Refining a helical minibinder against a bacterial DUF4197 protein

The starting design is an 82-residue minibinder with three helices, set against a bacterial DUF4197 domain-containing protein. The structures, and the effect of each sequence change on binding, are computed rather than measured.

Target sequence: MKTLYKSLFLASVILMSSLSHAQFGGIGGALGGGGGDSSGGGNALQLQGELILGMSVAMASFLKADAKFMDAIGLKKQANKLRKLGNQEPSENDKNLDVKFKASAEASERMNEFMSSGKELTAEGKKDLADGMLPYIAGLATMGKMAKIAPDFIKASADEIKSVKNPMQIIKIKKQFDLGIKTGKEVPKLFKKLGSSSKNLFAFAKKNKVNTKELQERAEEQGVDPGITSGWK

Starting binder sequence: SVEEELRRLADEFFSDVRRAVRRFRRGRSSLSEALEDLPRAFERFFSEISRFLEDNNYDAVYLAADALEILFDLMEEAAESA

A model of the two together, with the target as the first chain:
């Protein structure tokens, strides 16, 4: 029986095919300022808070964009659900991240179906699509920052285990960092998918007369990873 | 390549973990020995993957987080069995 690889693959991989964002102004600055009080580095608890808050903010941005994308394609009931989730206050203890990941993944699937269908957006739908691109870009920028925090958090968590000689203390550390470690696993999955998902979305936006040049300039200004934006046409 | 090296490190880690779990389940190690073998396997793995974490390699972050989860789950299972 070879169960560990199966457990990893069968673990609920929240595959976010496309993520979007809303504006939360200043979150990047707040996340960057957290390490100054201790012995010259972030500790695992502080890095966990930064990681969970950053993912909470990124998901809020993506859910607000997803709501606009669902408005654009006529799925008003789903758009309202996404908007409600995206309007929740971001938190260092966001226990709804799994729900938010799932809701965003469902919206991305609906959007992909529409983009592949050959159906045309109404004029109002084109405006809704354009409005969704702004929070989408903010989400991309926030995810880029989380991609830098996640390795630091995982390393700090591992260092906590190395100093422990009592197996029962390892169980305490597991309970303390479980959410952060699970969240840290989602960062590389999401970031890996964002390149292709953002490329497809920007191509669709360009086809529907959204000013993608202005959006690309905004993404550069907000610090979206060049590896993501290099795929935009 | 980095991807090949990460795959090799992951395979070595899972081999170490399988060996430790198998020894315990077959009665070839005590609970105390199993609770040392698992962290030792993780220590070896993390020592090797650390340079990729310092380079913010996304696949390395995923693998290291997976390894932490596996270690925690197995240690919790072992503690509950005691």
């Amino acid at each position: 029986m070879k169960t560990l690889y199966k457990s990893l693959f069968l673990a609920s991989v929240i595959l976010m095919s496309s993520l979007s964002h809303a504006q939360f102004g200043g979150i990047g600055g707040a996340l960057g300022g957290g390490g100054g009080d201790s012995s010259g580095g972030g500790n695992a608890l502080q890095l966990q808070g930064e990681l969970i808050l950053g993912m909470s903010v990124a998901m809020a941005s993506f859910l607000k964009a997803d709501a606009k994308f669902m408005d654009a394609i006529g799925l008003k009931k789903q758009a309202n659900k996404l908007r409600k989730l995206g309007n929740q206050e971001p938190s260092e203890n966001d226990k709804n991240l799994d729900v938010k990941f799932k809701a965003s993944a469902e919206a991305s699937e609906r959007m992909n179906e529409f983009m592949s269908s050959g159906k045309e957006l109404t004029a109002e739908g084109k405006k809704d699509l354009a409005d969704g691109m702004l929070p989408y870009i903010a989400g991309l920028a926030t995810m880029g920052k989380m991609a830098k925090i996640a390795p630091d958090f995982i390393k700090a968590s591992a260092d906590e285990i190395k100093s422990v000689k009592n197996p029962m203390q390892i169980i305490k550390i597991k309970k303390q960092f479980d959410l952060g470690i699970k969240t840290g696993k989602e960062v590389p999955k999401l970031f890996k998918k964002l390149g292709s998902s953002s490329k497809n979305l920007f191509a669709f936006a360009k086809k529907n007369k959204v000013n993608t040049k202005e959006l690309q300039e905004r993404a550069e200004e907000q610090g979206v990873d060049p590896g993501i934006t290099s795929g935009w046409k | 390549s980095v991807e090949e090296e990460l795959r090799r490190l992951a395979d070595e880690f899972f081999s170490d973990v399988r060996r430790a779990v198998r020894r315990f389940r077959r009665g070839r190690s005590s609970l105390s020995e199993a609770l040392e073998d698992l962290p030792r396997a993780f220590e070896r793995f993390f020592s090797e993957i650390s340079r990729f974490l310092e380079d913010n390699n996304y696949d390395a972050v995923y693998l290291a987080a997976d390894a932490l989860e596996i270690l925690f789950d197995l240690m919790e299972e072992a503690a509950e069995s005691a």

The binder's third helix makes most of the contacts, lying along the target from Ala147 to Phe191. Its Leu68 and Phe72 rest among target isoleucines, while its Asp66, Glu69, Asp73 and Glu76 form salt bridges with target Lys185 or Lys174. The second helix lies alongside, and the first reaches the target's N-terminal segment. Each candidate below carries substitutions in the binder and is compared with the incumbent, the best design so far.

The first candidate changes Leu35 to Tyr, Phe46 to Trp and Leu68 to Pro. On the target, Leu35 touches Pro167, Phe46 touches Lys155, Ala158 and Lys162, and Leu68 touches Ile154, Ala158 and Ile181. Of the two designs, the starting one is predicted to be the better binder by far. The candidate docks differently: Tyr35 has no lasting contact, Trp46 meets target Ile161 and Ile170 and hydrogen-bonds to the Val164 backbone, and Pro68 moves toward target Pro167. A helix-breaking proline is a plausible cause, though the substitutions cannot be separated.

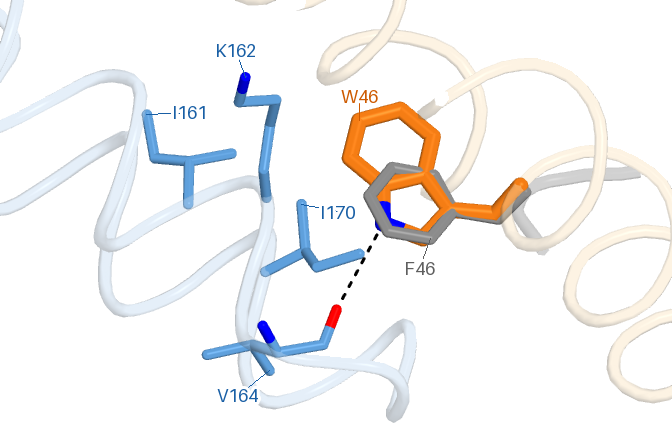
Phe46 to Trp near target Ile161, Lys162, Val164 and Ile170, with the old side chain gray, the new one orange and target residues blue. In every panel, a dashed line is a polar contact in that particular model; the text counts only contacts that most of the models share.

The next candidate changes Leu68 to His alone, at that same patch of target Ile154, Ala158 and Ile181. It is expected to hold the target far more loosely than the incumbent does. No reliable pose emerges, probably because a polar ring suits this nonpolar surface poorly.

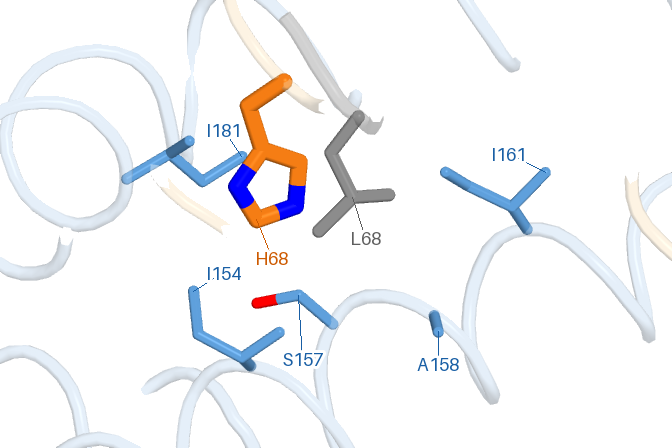
Leu68 to His, overlaid on the earlier pose among target Ile154, Ala158, Ile161 and Ile181.

Asp66 to Glu comes paired with Ala79 to Glu. Asp66 bridges to target Lys185, and Ala79 touches target Ile171. The model suggests that this candidate binds more avidly, and it becomes the incumbent. Glu66 keeps the salt bridge, and Glu79 reaches target Met168 as well as Ile171, although Asp73 loses its bridge. Longer acidic side chains may suit this lysine-rich face, but neither can be credited alone.

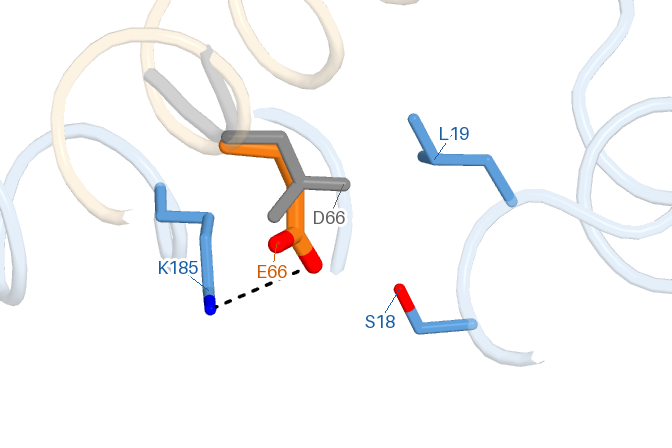
Asp66 to Glu beside target Ser18, Leu19 and Lys185.

The binder is then changed by Ala65 to Val and Glu77 to Gly. Ala65 sits against target Lys185, and Glu77 hydrogen-bonds to target Ser7. What follows for predicted binding is severe impairment, with no dependable pose. Valine may crowd a tight spot, or glycine may loosen the helix while giving up the hydrogen bond.

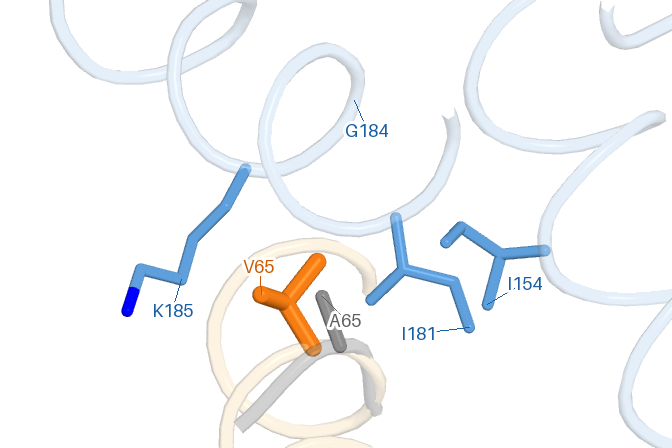
Ala65 to Val, overlaid on the earlier pose near target Ile154, Ile181, Gly184 and Lys185.

Another candidate combines Glu3 to Thr with Phe42 to Met. Glu3 only grazes target Phe24 and Gly25, whereas Phe42 rests on target Ala158 and Ile161. The incumbent is by a wide margin the better predicted binder, and the candidate cannot be placed with confidence. Losing the rigid aromatic ring is the likelier cause, though it is not tested alone.

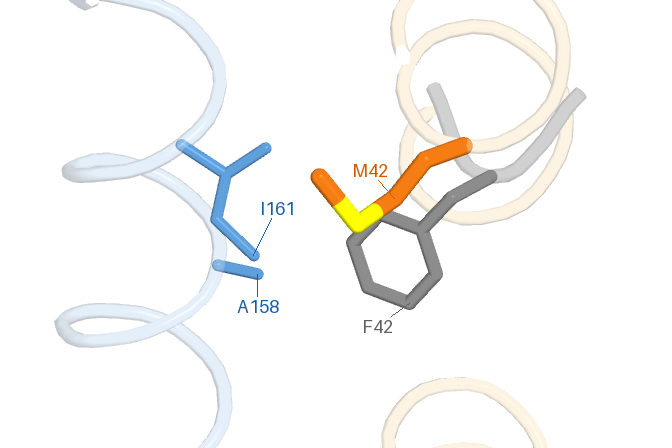
Phe42 to Met, overlaid on the earlier pose beside target Ala158 and Ile161.

Next come Ser32 to Arg, Pro39 to Ile and Met75 to Ala. Ser32 has no stable partner on the target, Pro39 touches target Ile170, and Met75 touches target Pro167 and Ile170. The modelled grip is tighter than the incumbent's, so all three are carried forward. In a shifted pose, Arg32, Ile39 and the unchanged Glu36 gather on target Pro167, while Ile39 and Ala75 both meet Ile170. Removing proline may steady the second helix, and the small alanine may let it approach, but the gain belongs to the set.

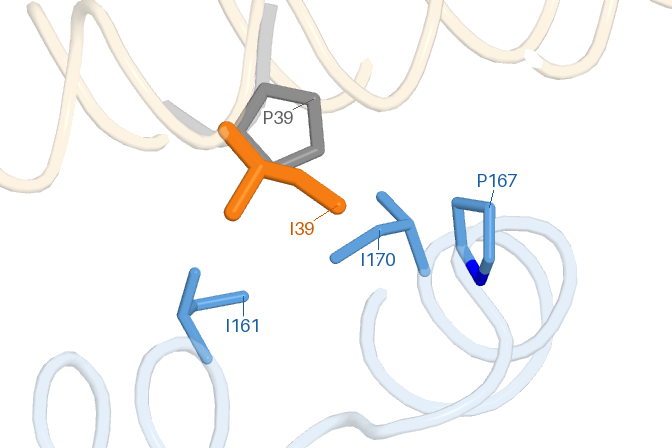
Pro39 to Ile near target Ile161, Pro167 and Ile170.

Glu43 to Leu replaces a residue that lies against target Lys162. The binder is now predicted to bind far less avidly. Leu43 meets target Ile161 instead, the pose moves, and the second helix loses contacts with target Met168 and Lys155. An acid near lysine may help hold this helix in register, so a new hydrophobic contact need not be a gain.

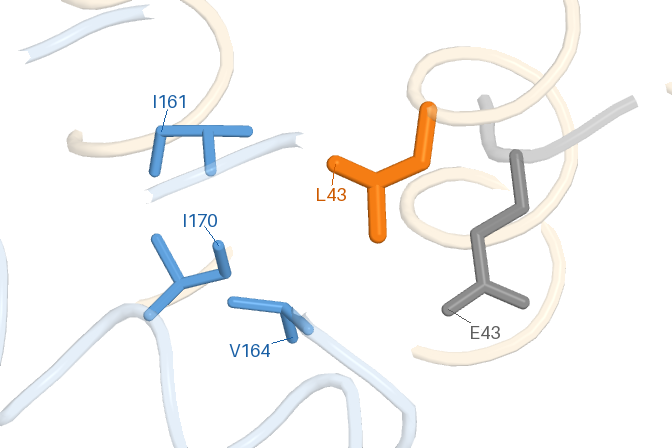
Glu43 to Leu near target Ile161, Val164 and Ile170.

Val61 to Ile enlarges a side chain lying between target Pro151 and Pro188. The computed result is no net effect on binding, and the incumbent stays. Ile61 touches the same prolines, so the extra carbon seems to fit without adding anything useful.

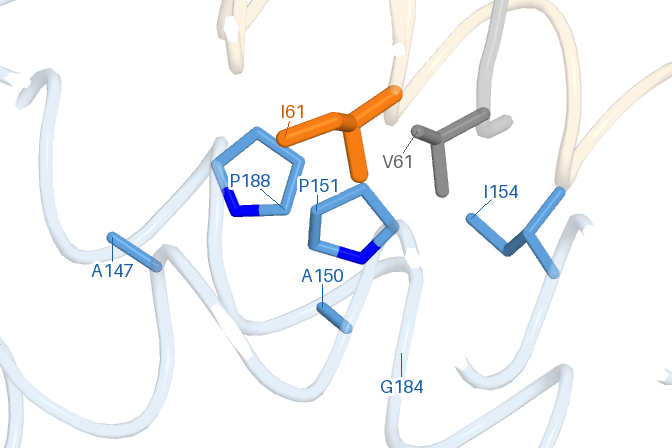
Val61 to Ile among target Ala150, Pro151, Ile154 and Pro188.

The following candidate makes Glu54 to Arg and Ile70 to Met. Glu54 brushes target Lys155, and Ile70 touches target Leu4. Neither it nor the incumbent is clearly the better predicted binder, and the pair is dropped. Arg54 finds no regular partner, and Met70 merely skims target Ala11 and Ser12, suggesting that these positions contribute little in this pose.

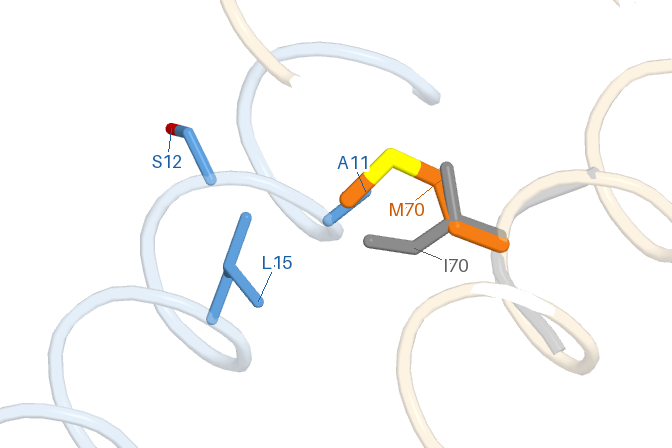
Ile70 to Met near target Ala11, Ser12 and Leu15.

Phe14 to Arg is tried with Glu36 to Gln. Phe14 touches target Leu8, and Glu36 touches target Pro167. The candidate is expected to hold on about as tightly as the incumbent, which remains. The pose shifts, Arg14 grazes target Met16, and Gln36 stays on Pro167. That contact apparently needs no charge, and the ring at position 14 seems dispensable.

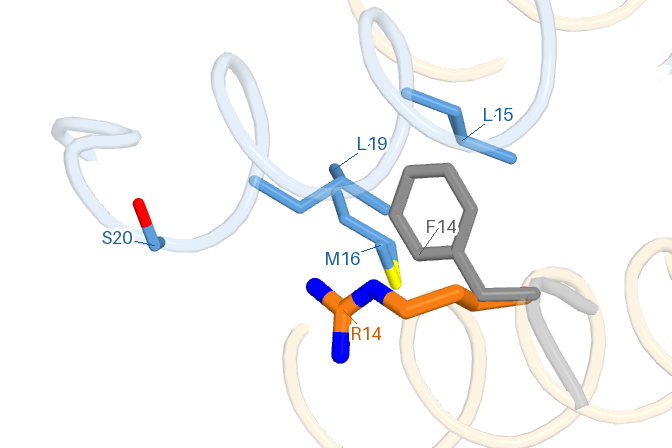
Phe14 to Arg near target Leu15, Met16, Leu19 and Ser20.

Phe46 to Ile, Asn56 to Trp and Leu71 to Ile arrive together. On the target, Phe46 covers Lys155 and Ala158, Asn56 touches Leu31 and Pro151, and Leu71 touches Ile161. The prediction is for less avid binding. Ile46 keeps only Ala158, Trp56 spreads over target Gly28, Ala147 and Pro151, and Ile71 turns to target Ile170. The shorter reach at position 46 may matter, as may the new bulk in the loop.

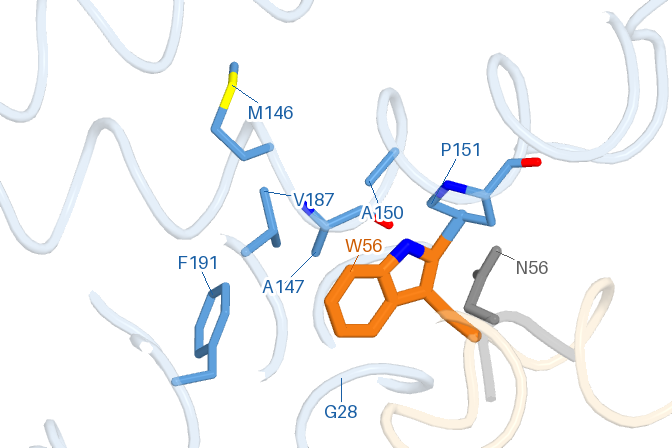
Asn56 to Trp near target Gly28, Ala147, Pro151 and Phe191.

The binder is next changed by Arg32 to Gln and Phe72 to Trp. Arg32 lies on target Pro167, and Phe72 nestles among target Ile161, Ile170, Ile173, Lys174 and Ile181. Predicted binding is impaired. Gln32 hardly reaches Pro167, and Trp72 gains target Phe177 but leaves Ile161 and Ile170. The binder's Leu68 also loses Ile154 and Ile181, so the larger ring may be propping the helix away, although Gln32 could share the blame.

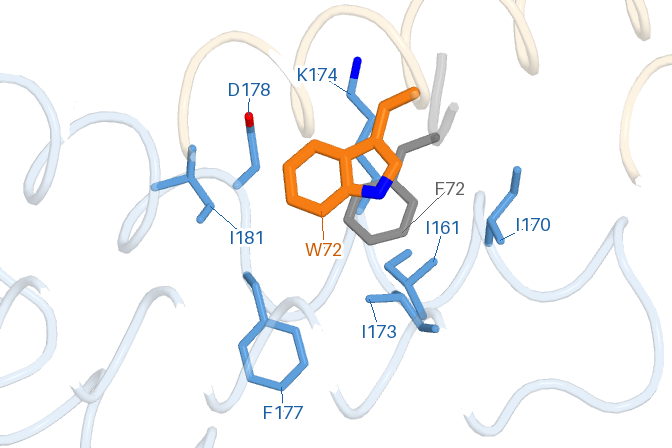
Phe72 to Trp among target Ile161, Ile170, Ile173, Lys174, Phe177 and Ile181.

Tyr58 to Leu replaces a ring that touches target Phe24, Ile27, Ala147, Pro188 and Phe191 and hydrogen-bonds to the Ala147 backbone. Of the two, the candidate is the better predicted binder, and it takes over as incumbent. Leu58 retains Ala147, Pro188 and Phe191, and as the pose adjusts, Glu54 gains target Lys155 and Leu71 gains target Ile170. The lost hydrogen bond makes this hard to explain from contacts alone, but a compact side chain may seat the helix better.

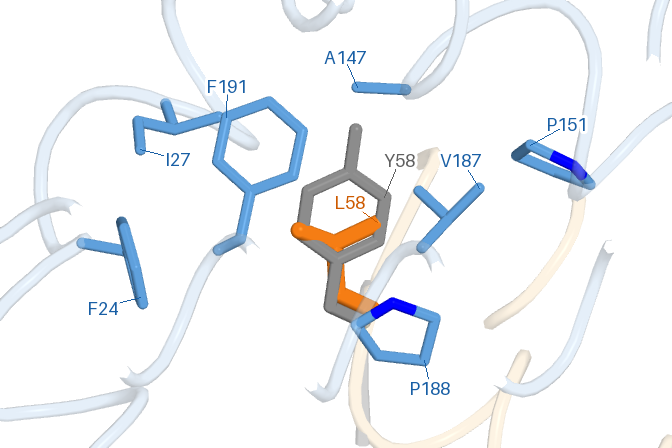
Tyr58 to Leu near target Phe24, Ile27, Ala147, Pro188 and Phe191.

Asp59 to Thr alters a residue hydrogen-bonded to target Ser20. The computed hold is about as tight as before, and Asp59 is retained. Thr59 leans on target Met16 instead, apparently trading one modest contact for another.

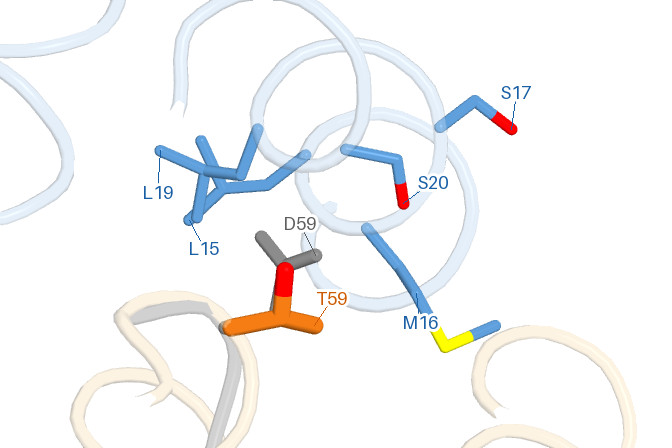
Asp59 to Thr near target Met16, Leu19 and Ser20.

Leu71 to Ile now appears alone, at a position touching target Ile161 and Ile170. The candidate is predicted to bind much as the incumbent does, and is not kept. In a shifted pose, Ile71 retains only Ile170. This tolerance suggests that the earlier loss with Ile71 came from position 46 or 56, although the background has since changed.

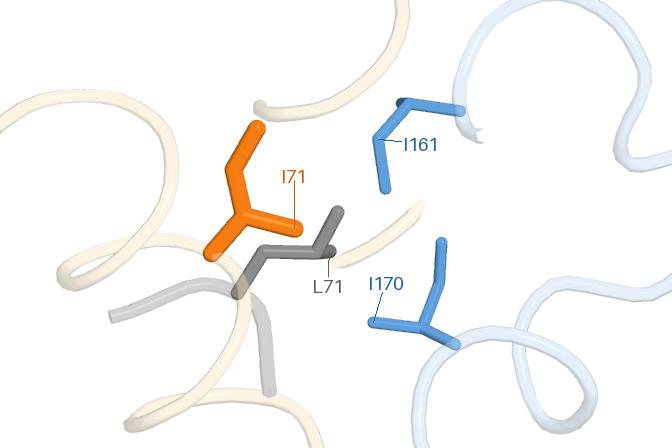
Leu71 to Ile beside target Ile161 and Ile170.

The best design overall therefore carries Ser32 to Arg, Pro39 to Ile, Tyr58 to Leu, Asp66 to Glu, Met75 to Ala and Ala79 to Glu. It is predicted to bind far better than the starting design, with a confidently modelled interface.

Final binder sequence: SVEEELRRLADEFFSDVRRAVRRFRRGRSSLREALEDLIRAFERFFSEISRFLEDNNLDAVYLAAEALEILFDLAEEAEESA

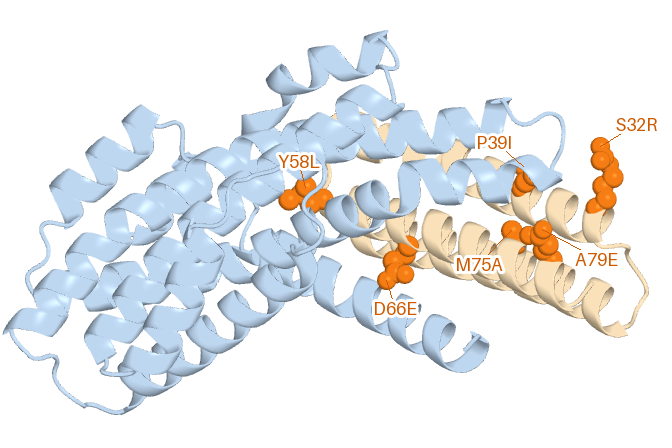
The final complex, with the target pale blue, the binder pale orange and the substituted side chains as orange spheres.

For this target, the predictions favor a nonpolar core formed by the binder's second and third helices. Leu68 and Phe72 cover the isoleucine patch that includes target Ile154, Ile170 and Ile181, with Phe42 and Phe46 beside them on target Ala158. At one end, leucine is preferred to tyrosine at binder position 58, and valine or isoleucine serves at 61. At the other, Arg32, Ile39 and Ala75 are favored as a group around target Pro167 and Ile170. The rim suits acids, with binder Glu66 and Glu69 facing target Lys185 and Glu76 facing Lys174.

The clearest changes to avoid are histidine at binder position 68 and leucine in place of Glu43. Proline or glycine within the third helix, more bulk at 56, 65 or 72, and replacement of Phe42 or Phe46 are also suspect, though each appears only alongside other substitutions. Binder positions 14, 59 and 70, which face the target's N-terminal segment, look tolerant but bring no predicted gain with the residues tried.